The target is a DUF2442 domain-containing protein from bacteria, and the binder is a nanobody.

Target sequence: MYLAIKDVKPLEDYTLLLKFENNEERIFDVKPYLEIGKFKELKDKNLFESVRVSFDSIEWANQLDLDPELLYEKSYNKSVKRNI
Starting nanobody sequence: QVKLEESGGGLVQAGGSLRLSCAASGSTFSSLYMGWFRQAPGKEREFVADIGSYKGSTYYADSVKGRFTIYRDNYKNTVYLQMNSLKPEDTAVYYCNALDLLEPKEYWGQGTQVTVSS

Numbering runs sequentially along each chain, so the nanobody numbers are not those of an antibody scheme. The structures are computed models, and every effect on binding is a plausible estimate from structure prediction, not a laboratory measurement.

The site on the target combines two kinds of surface. One is largely hydrophobic: P32, Y33, I36 and F39, with L66 and L70 nearby. The other is rich in acid, with D56, E59, D65 and D67 around S54, S57 and P68. The basic residue K38 lies beside F39, close to L64.

In the starting model, CDR3 of the nanobody covers the hydrophobic part. Its L99 packs against I36, G37 and F39, its L101 against target Y33 and F39, and its P104 against P32 and target Y33. The backbones of L101 and L102 hydrogen-bond to target Y33 and K74. CDR2 faces the acidic part through Y54 and K55, while its D50 forms a salt bridge with K38. In CDR1, the nanobody's own Y33 rests on L64.

Round 1: L101W + P104I

The paired mutations L101W + P104I, both in CDR3, are predicted to weaken binding greatly, and the parent is kept. W101 still packs on F39 and reaches L66 and L70, but it loses target Y33 and the backbone hydrogen bond there. I104 keeps P32 and target Y33 and adds I36. L99 and L102 also lose contacts. The larger tryptophan may disturb the loop, though the pair cannot be separated here.

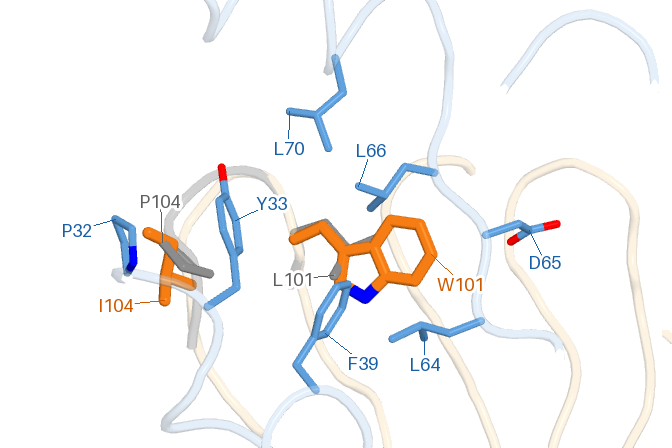
L101W + P104I in close-up, with the old side chains in gray, the new ones in orange and target residues including Y33, F39, L66 and L70 in blue. Here and below, any dashes link polar atoms that lie close in one sampled model; the description keeps to bonds found in a majority of the models.

Round 2: D50V

In CDR2, D50V is predicted to weaken binding greatly, so D50 stays in the parent. The aspartate forms a salt bridge with K38; the model cannot place the valine with any confidence. A likely reason is charge: valine has none to offer the lysine.

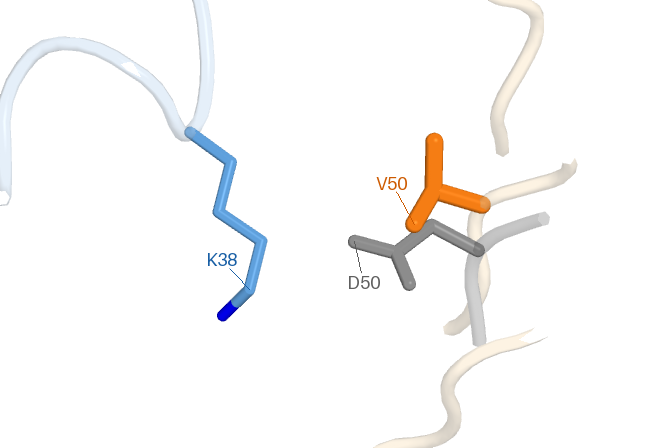
D50V in close-up beside target K38.

Round 3: E106V

The CDR3 mutation E106V is predicted to weaken binding greatly and is not carried forward. Both glutamate and valine pack on I36. Elsewhere, L101 gains L70 while L99 loses G37. These small shifts do not account for so large an effect, and the cause stays open.

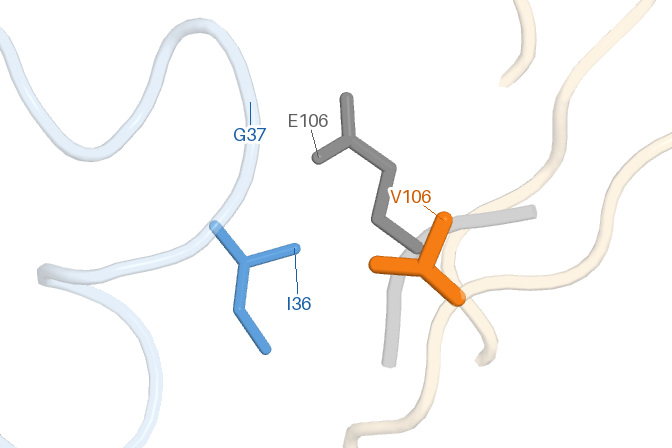
E106V in close-up, with target residues I36 and G37.

Round 4: Y33R + L101F

Here a CDR1 mutation, Y33R, joins a CDR3 mutation, L101F. Together they are predicted to weaken binding greatly, leaving the parent unchanged. Y33 had packed on L64, and L101 on target Y33 and F39 with a backbone hydrogen bond to target Y33. Neither replacement settles into a reliable position in the model. Losing the hydrophobic contact of L101 may matter, but this round cannot divide the blame.

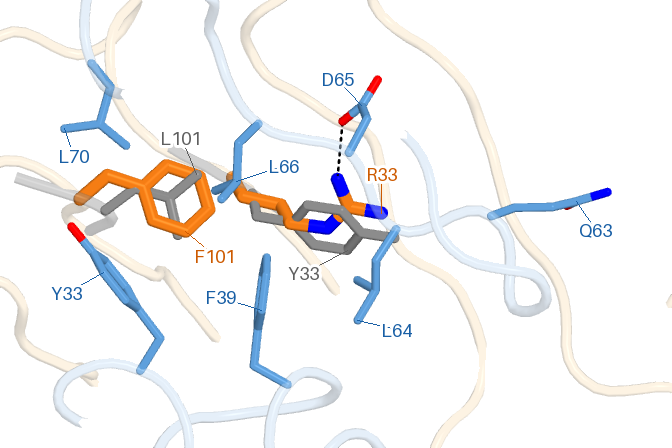
Y33R + L101F in close-up, with target residues including Y33, F39, L64 and L70.

Round 5: Y33G

With Y33G alone, the nanobody is predicted to bind more weakly, and Y33 remains in the parent. Glycine has no side chain to rest on L64, which is a plausible reason for the loss. The salt bridge between D50 and K38 also disappears. There are partial replacements: K55 packs on D65, Y59 packs on K38, and the E106 side chain hydrogen-bonds to the backbone of G37.

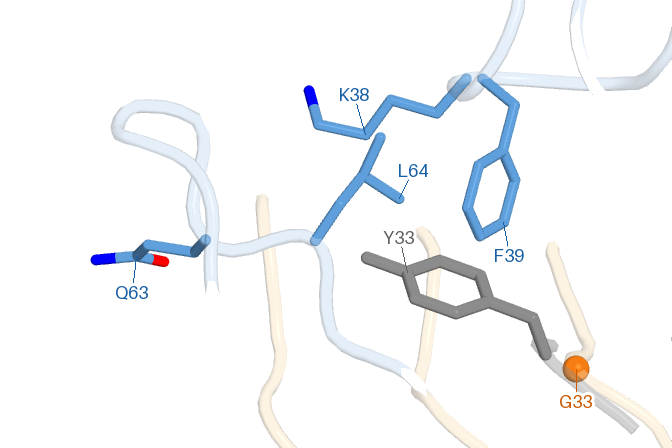
Y33G in close-up, with target residues K38, F39, Q63 and L64.

Round 6: S31L + K105G

The pair S31L + K105G, in CDR1 and CDR3, is predicted to strengthen binding; both mutations enter the parent. S31 makes no lasting contact with the target, whereas L31 packs on D67. At position 105, lysine and glycine alike only graze I36. The new leucine contact may help, but the model does not show how much each mutation contributes.

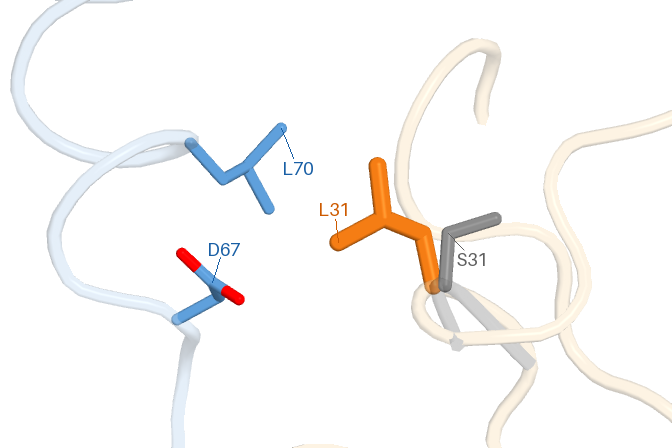
S31L + K105G in close-up, with target residues D67 and L70.

Round 7: L102K + G105S

Two further CDR3 mutations, L102K + G105S, are predicted to leave binding about unchanged, and the parent stands. Residue 102 hydrogen-bonds to K74 through its backbone, and that bond survives the change of side chain. S105 grazes I36 just as G105 did. With the contacts preserved, a near-neutral result is unsurprising.

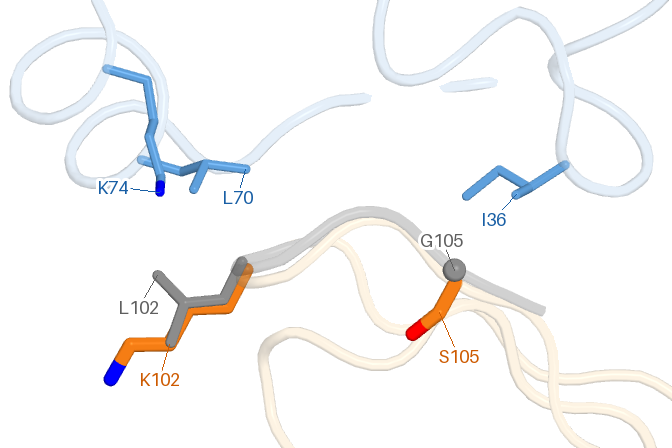
L102K + G105S in close-up, with target residues I36, L70 and K74.

Round 8: P104Q

P104Q is predicted to weaken binding greatly, so the CDR3 proline is retained. P104 packs on P32 and target Y33, both part of the hydrophobic surface. The model gives no dependable placement for Q104. A polar side chain probably suits this patch poorly.

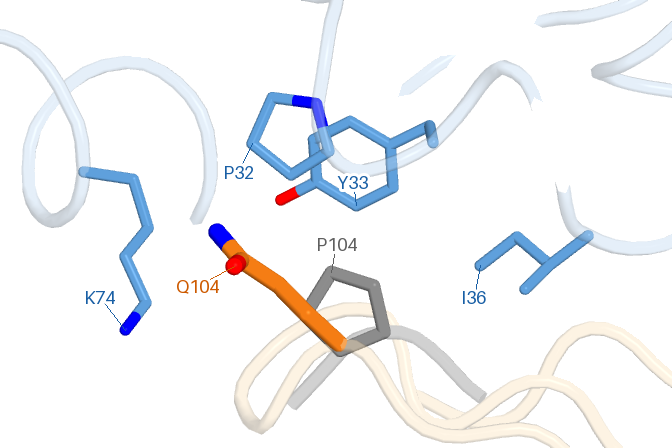
P104Q in close-up, with target residues P32, Y33, I36 and K74.

Round 9: Y54L

The CDR2 mutation Y54L is predicted to weaken binding, and the parent keeps its tyrosine. Y54 hydrogen-bonds to D56, packs on D56, S57, D67 and P68, and makes a backbone hydrogen bond to D65. L54 packs only on D65 and P68, and K55 loses its own backbone hydrogen bond to D65. Leucine lacks the hydroxyl and aromatic ring of tyrosine, which may explain the narrower contact.

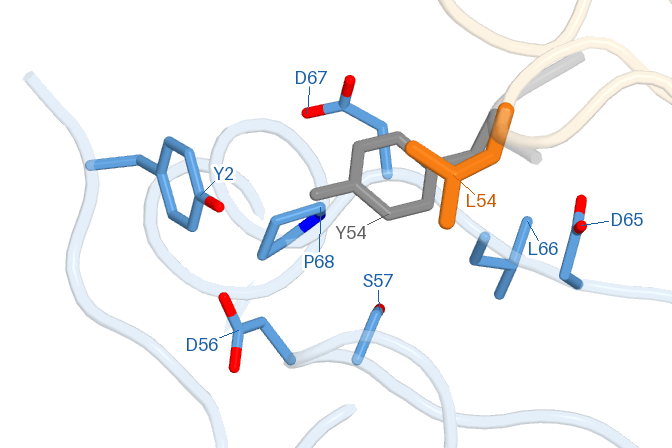
Y54L in close-up, with target residues including D56, S57, D65, D67 and P68.

Round 10: Y33R

Tried without a partner in the improved parent, Y33R is predicted to leave binding about unchanged and is not adopted. Y33 now packs on K38 and L64. R33 keeps L64 but brings a like charge close to K38, and the D50 salt bridge is lost, as is Y54's contact with D56. New hydrogen bonds from S53 to D67 and from the E106 side chain to the backbone of G37 may offset those losses. This result makes L101F the likelier source of the harm in round 4, though the parent has changed since then.

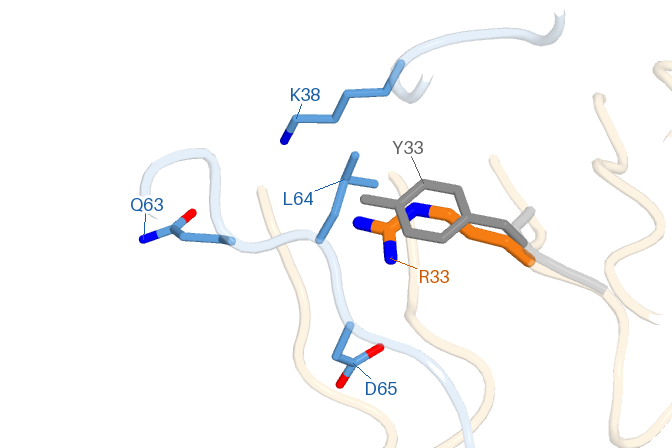
Y33R in close-up, with target residues K38, Q63, L64 and D65.

Round 11: Y33H

Y33H, at the same CDR1 position, is predicted to strengthen binding, and H33 joins the parent. Yet histidine touches K38 and L64 only lightly, where tyrosine packed on both. The contacts therefore do not explain the gain.

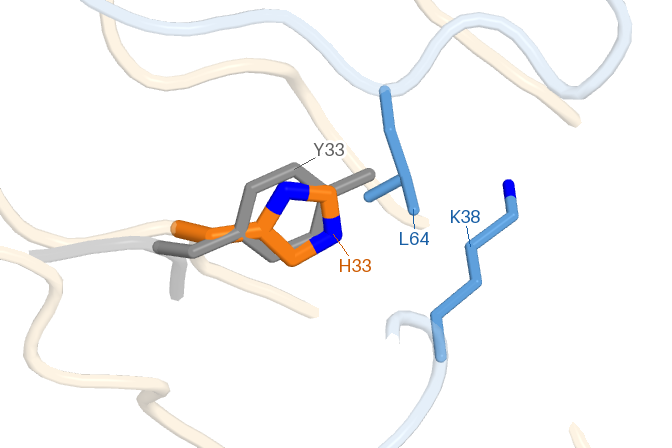
Y33H in close-up, with target residues K38 and L64.

Round 12: D50Y

In CDR2, D50Y is predicted to weaken binding greatly, and the parent retains D50. Tyrosine packs on K38 and L64, but the salt bridge is gone, and Y54 loses its hydrogen bonds to D56 and D65. H33 gains F39, L101 gains L70, and E106 hydrogen-bonds to the backbone of G37. As with valine, the missing negative charge is a reasonable explanation: added packing does not replace it.

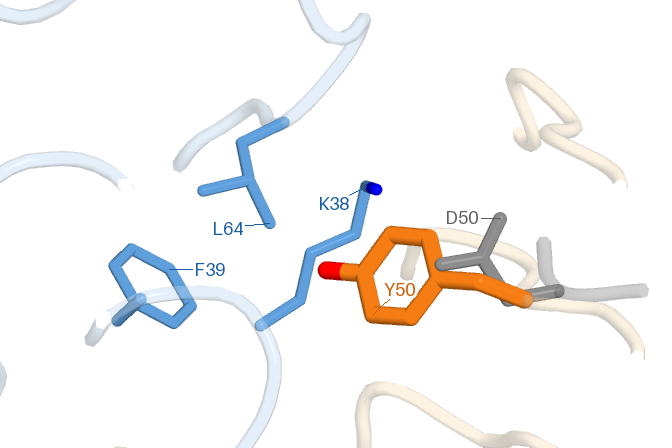
D50Y in close-up, with target residues K38, F39 and L64.

Round 13: K55L

K55L, also in CDR2, is predicted to strengthen binding, so L55 is carried forward. The lysine formed a salt bridge with E59 and a hydrogen bond to S54. Leucine gives up both, packs on E59 and D65, and keeps the backbone hydrogen bond to D65. One possible reason is that a nonpolar side chain gives up less favorable contact with water when it is covered.

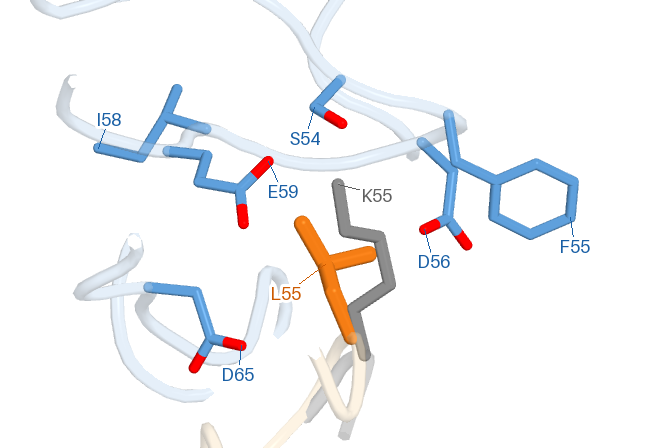
K55L in close-up, with target residues including S54, E59 and D65.

Round 14: L101V

The CDR3 mutation L101V is predicted to weaken binding greatly; L101 stays. V101 preserves the backbone hydrogen bond to target Y33 and packs on F39, L66 and L70, but its packing on target Y33 is lost. L99 gains K38. Valine is shorter than leucine, which may be why it fills this spot less well.

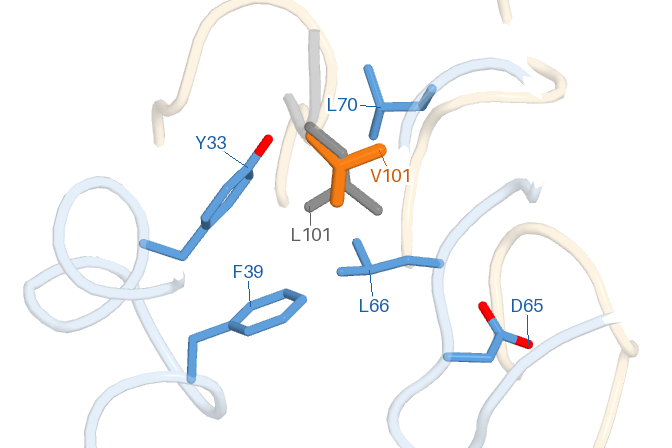
L101V in close-up, with target residues including Y33, F39, L66 and L70.

Round 15: S57W

S57W in CDR2 is predicted to weaken binding, and the parent keeps S57. Both residues hydrogen-bond to E59 and pack on Q63. Meanwhile L55 loses its packing on E59, and E106 gains I36. The bulk of tryptophan may push the neighboring L55 out of place.

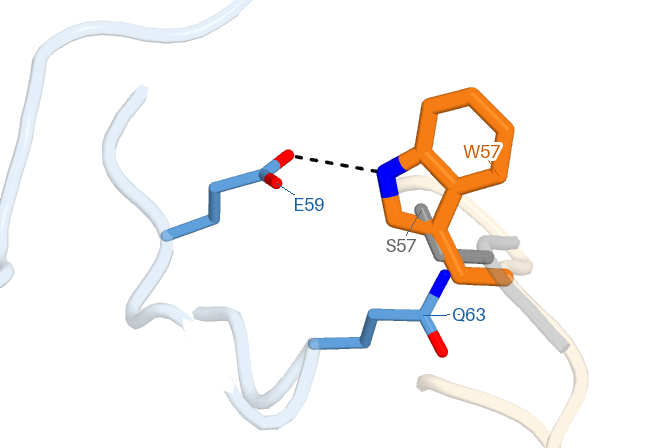
S57W in close-up, with target residues E59 and Q63.

Round 16: L99M

The conservative CDR3 mutation L99M is predicted to weaken binding greatly and is left out of the parent. M99 retains I36, G37 and F39 and even adds K38. Nothing in these contacts explains the loss.

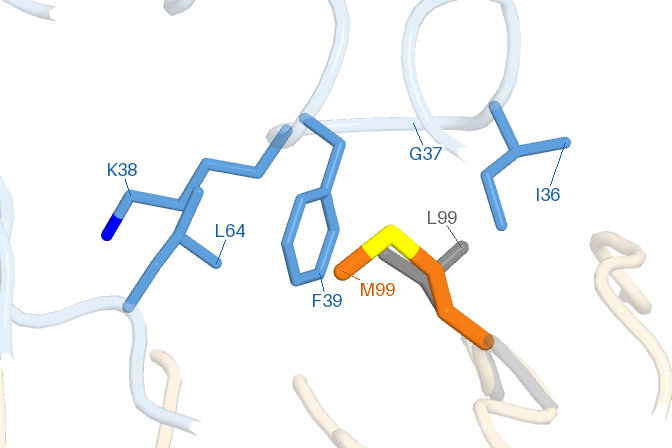
L99M in close-up, with target residues including I36, G37, K38 and F39.

Round 17: L55F

L55F is predicted to leave binding about unchanged, so L55 remains. Phenylalanine keeps E59, D65 and the backbone hydrogen bond to D65, while also packing on S54, F55 and S57 of the target. However, the nanobody's S57 loses its hydrogen bond to E59. That loss may cancel the benefit of the broader aromatic contact.

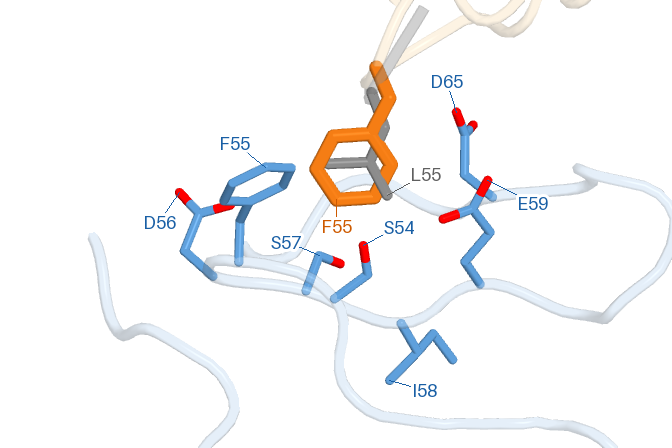
L55F in close-up, with target residues including S54, F55, S57, E59 and D65.

The best design is the parent that emerges from round 13, carrying S31L + Y33H + K55L + K105G. Relative to the starting nanobody, it is predicted to strengthen binding by a large margin.

Final nanobody sequence: QVKLEESGGGLVQAGGSLRLSCAASGSTFSLLHMGWFRQAPGKEREFVADIGSYLGSTYYADSVKGRFTIYRDNYKNTVYLQMNSLKPEDTAVYYCNALDLLEPGEYWGQGTQVTVSS

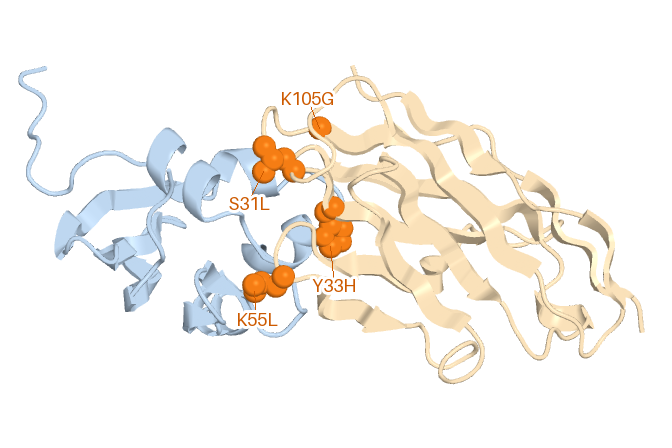
The whole final complex, with the target in pale blue, the nanobody in pale orange and the side chains that differ from the start as orange spheres.

For this target, the predictions favor a hydrophobic CDR3 core. Leucine is preferred at 99 and 101: even methionine at 99 and valine at 101 are predicted to be costly. Proline suits 104 against P32 and target Y33; glutamine does not, while isoleucine was tested only alongside L101W. E106 is also worth keeping, although its contacts do not show why.

In CDR2, the predictions favor a negative charge at 50 facing K38, tyrosine at 54 among D56, D65 and P68, and a small polar serine at 57. Position 55 favors leucine over lysine despite the nearby acids, with phenylalanine about equal to leucine. Matching charges is therefore not a rule for the whole site.

CDR1 is more tolerant. At 33, histidine is favored, arginine is roughly equivalent to tyrosine, and glycine is best avoided. Leucine at 31 and glycine at 105 are favored as a pair, with their separate effects unknown. Position 102 appears to contribute through its backbone, so its side chain may be a freer choice.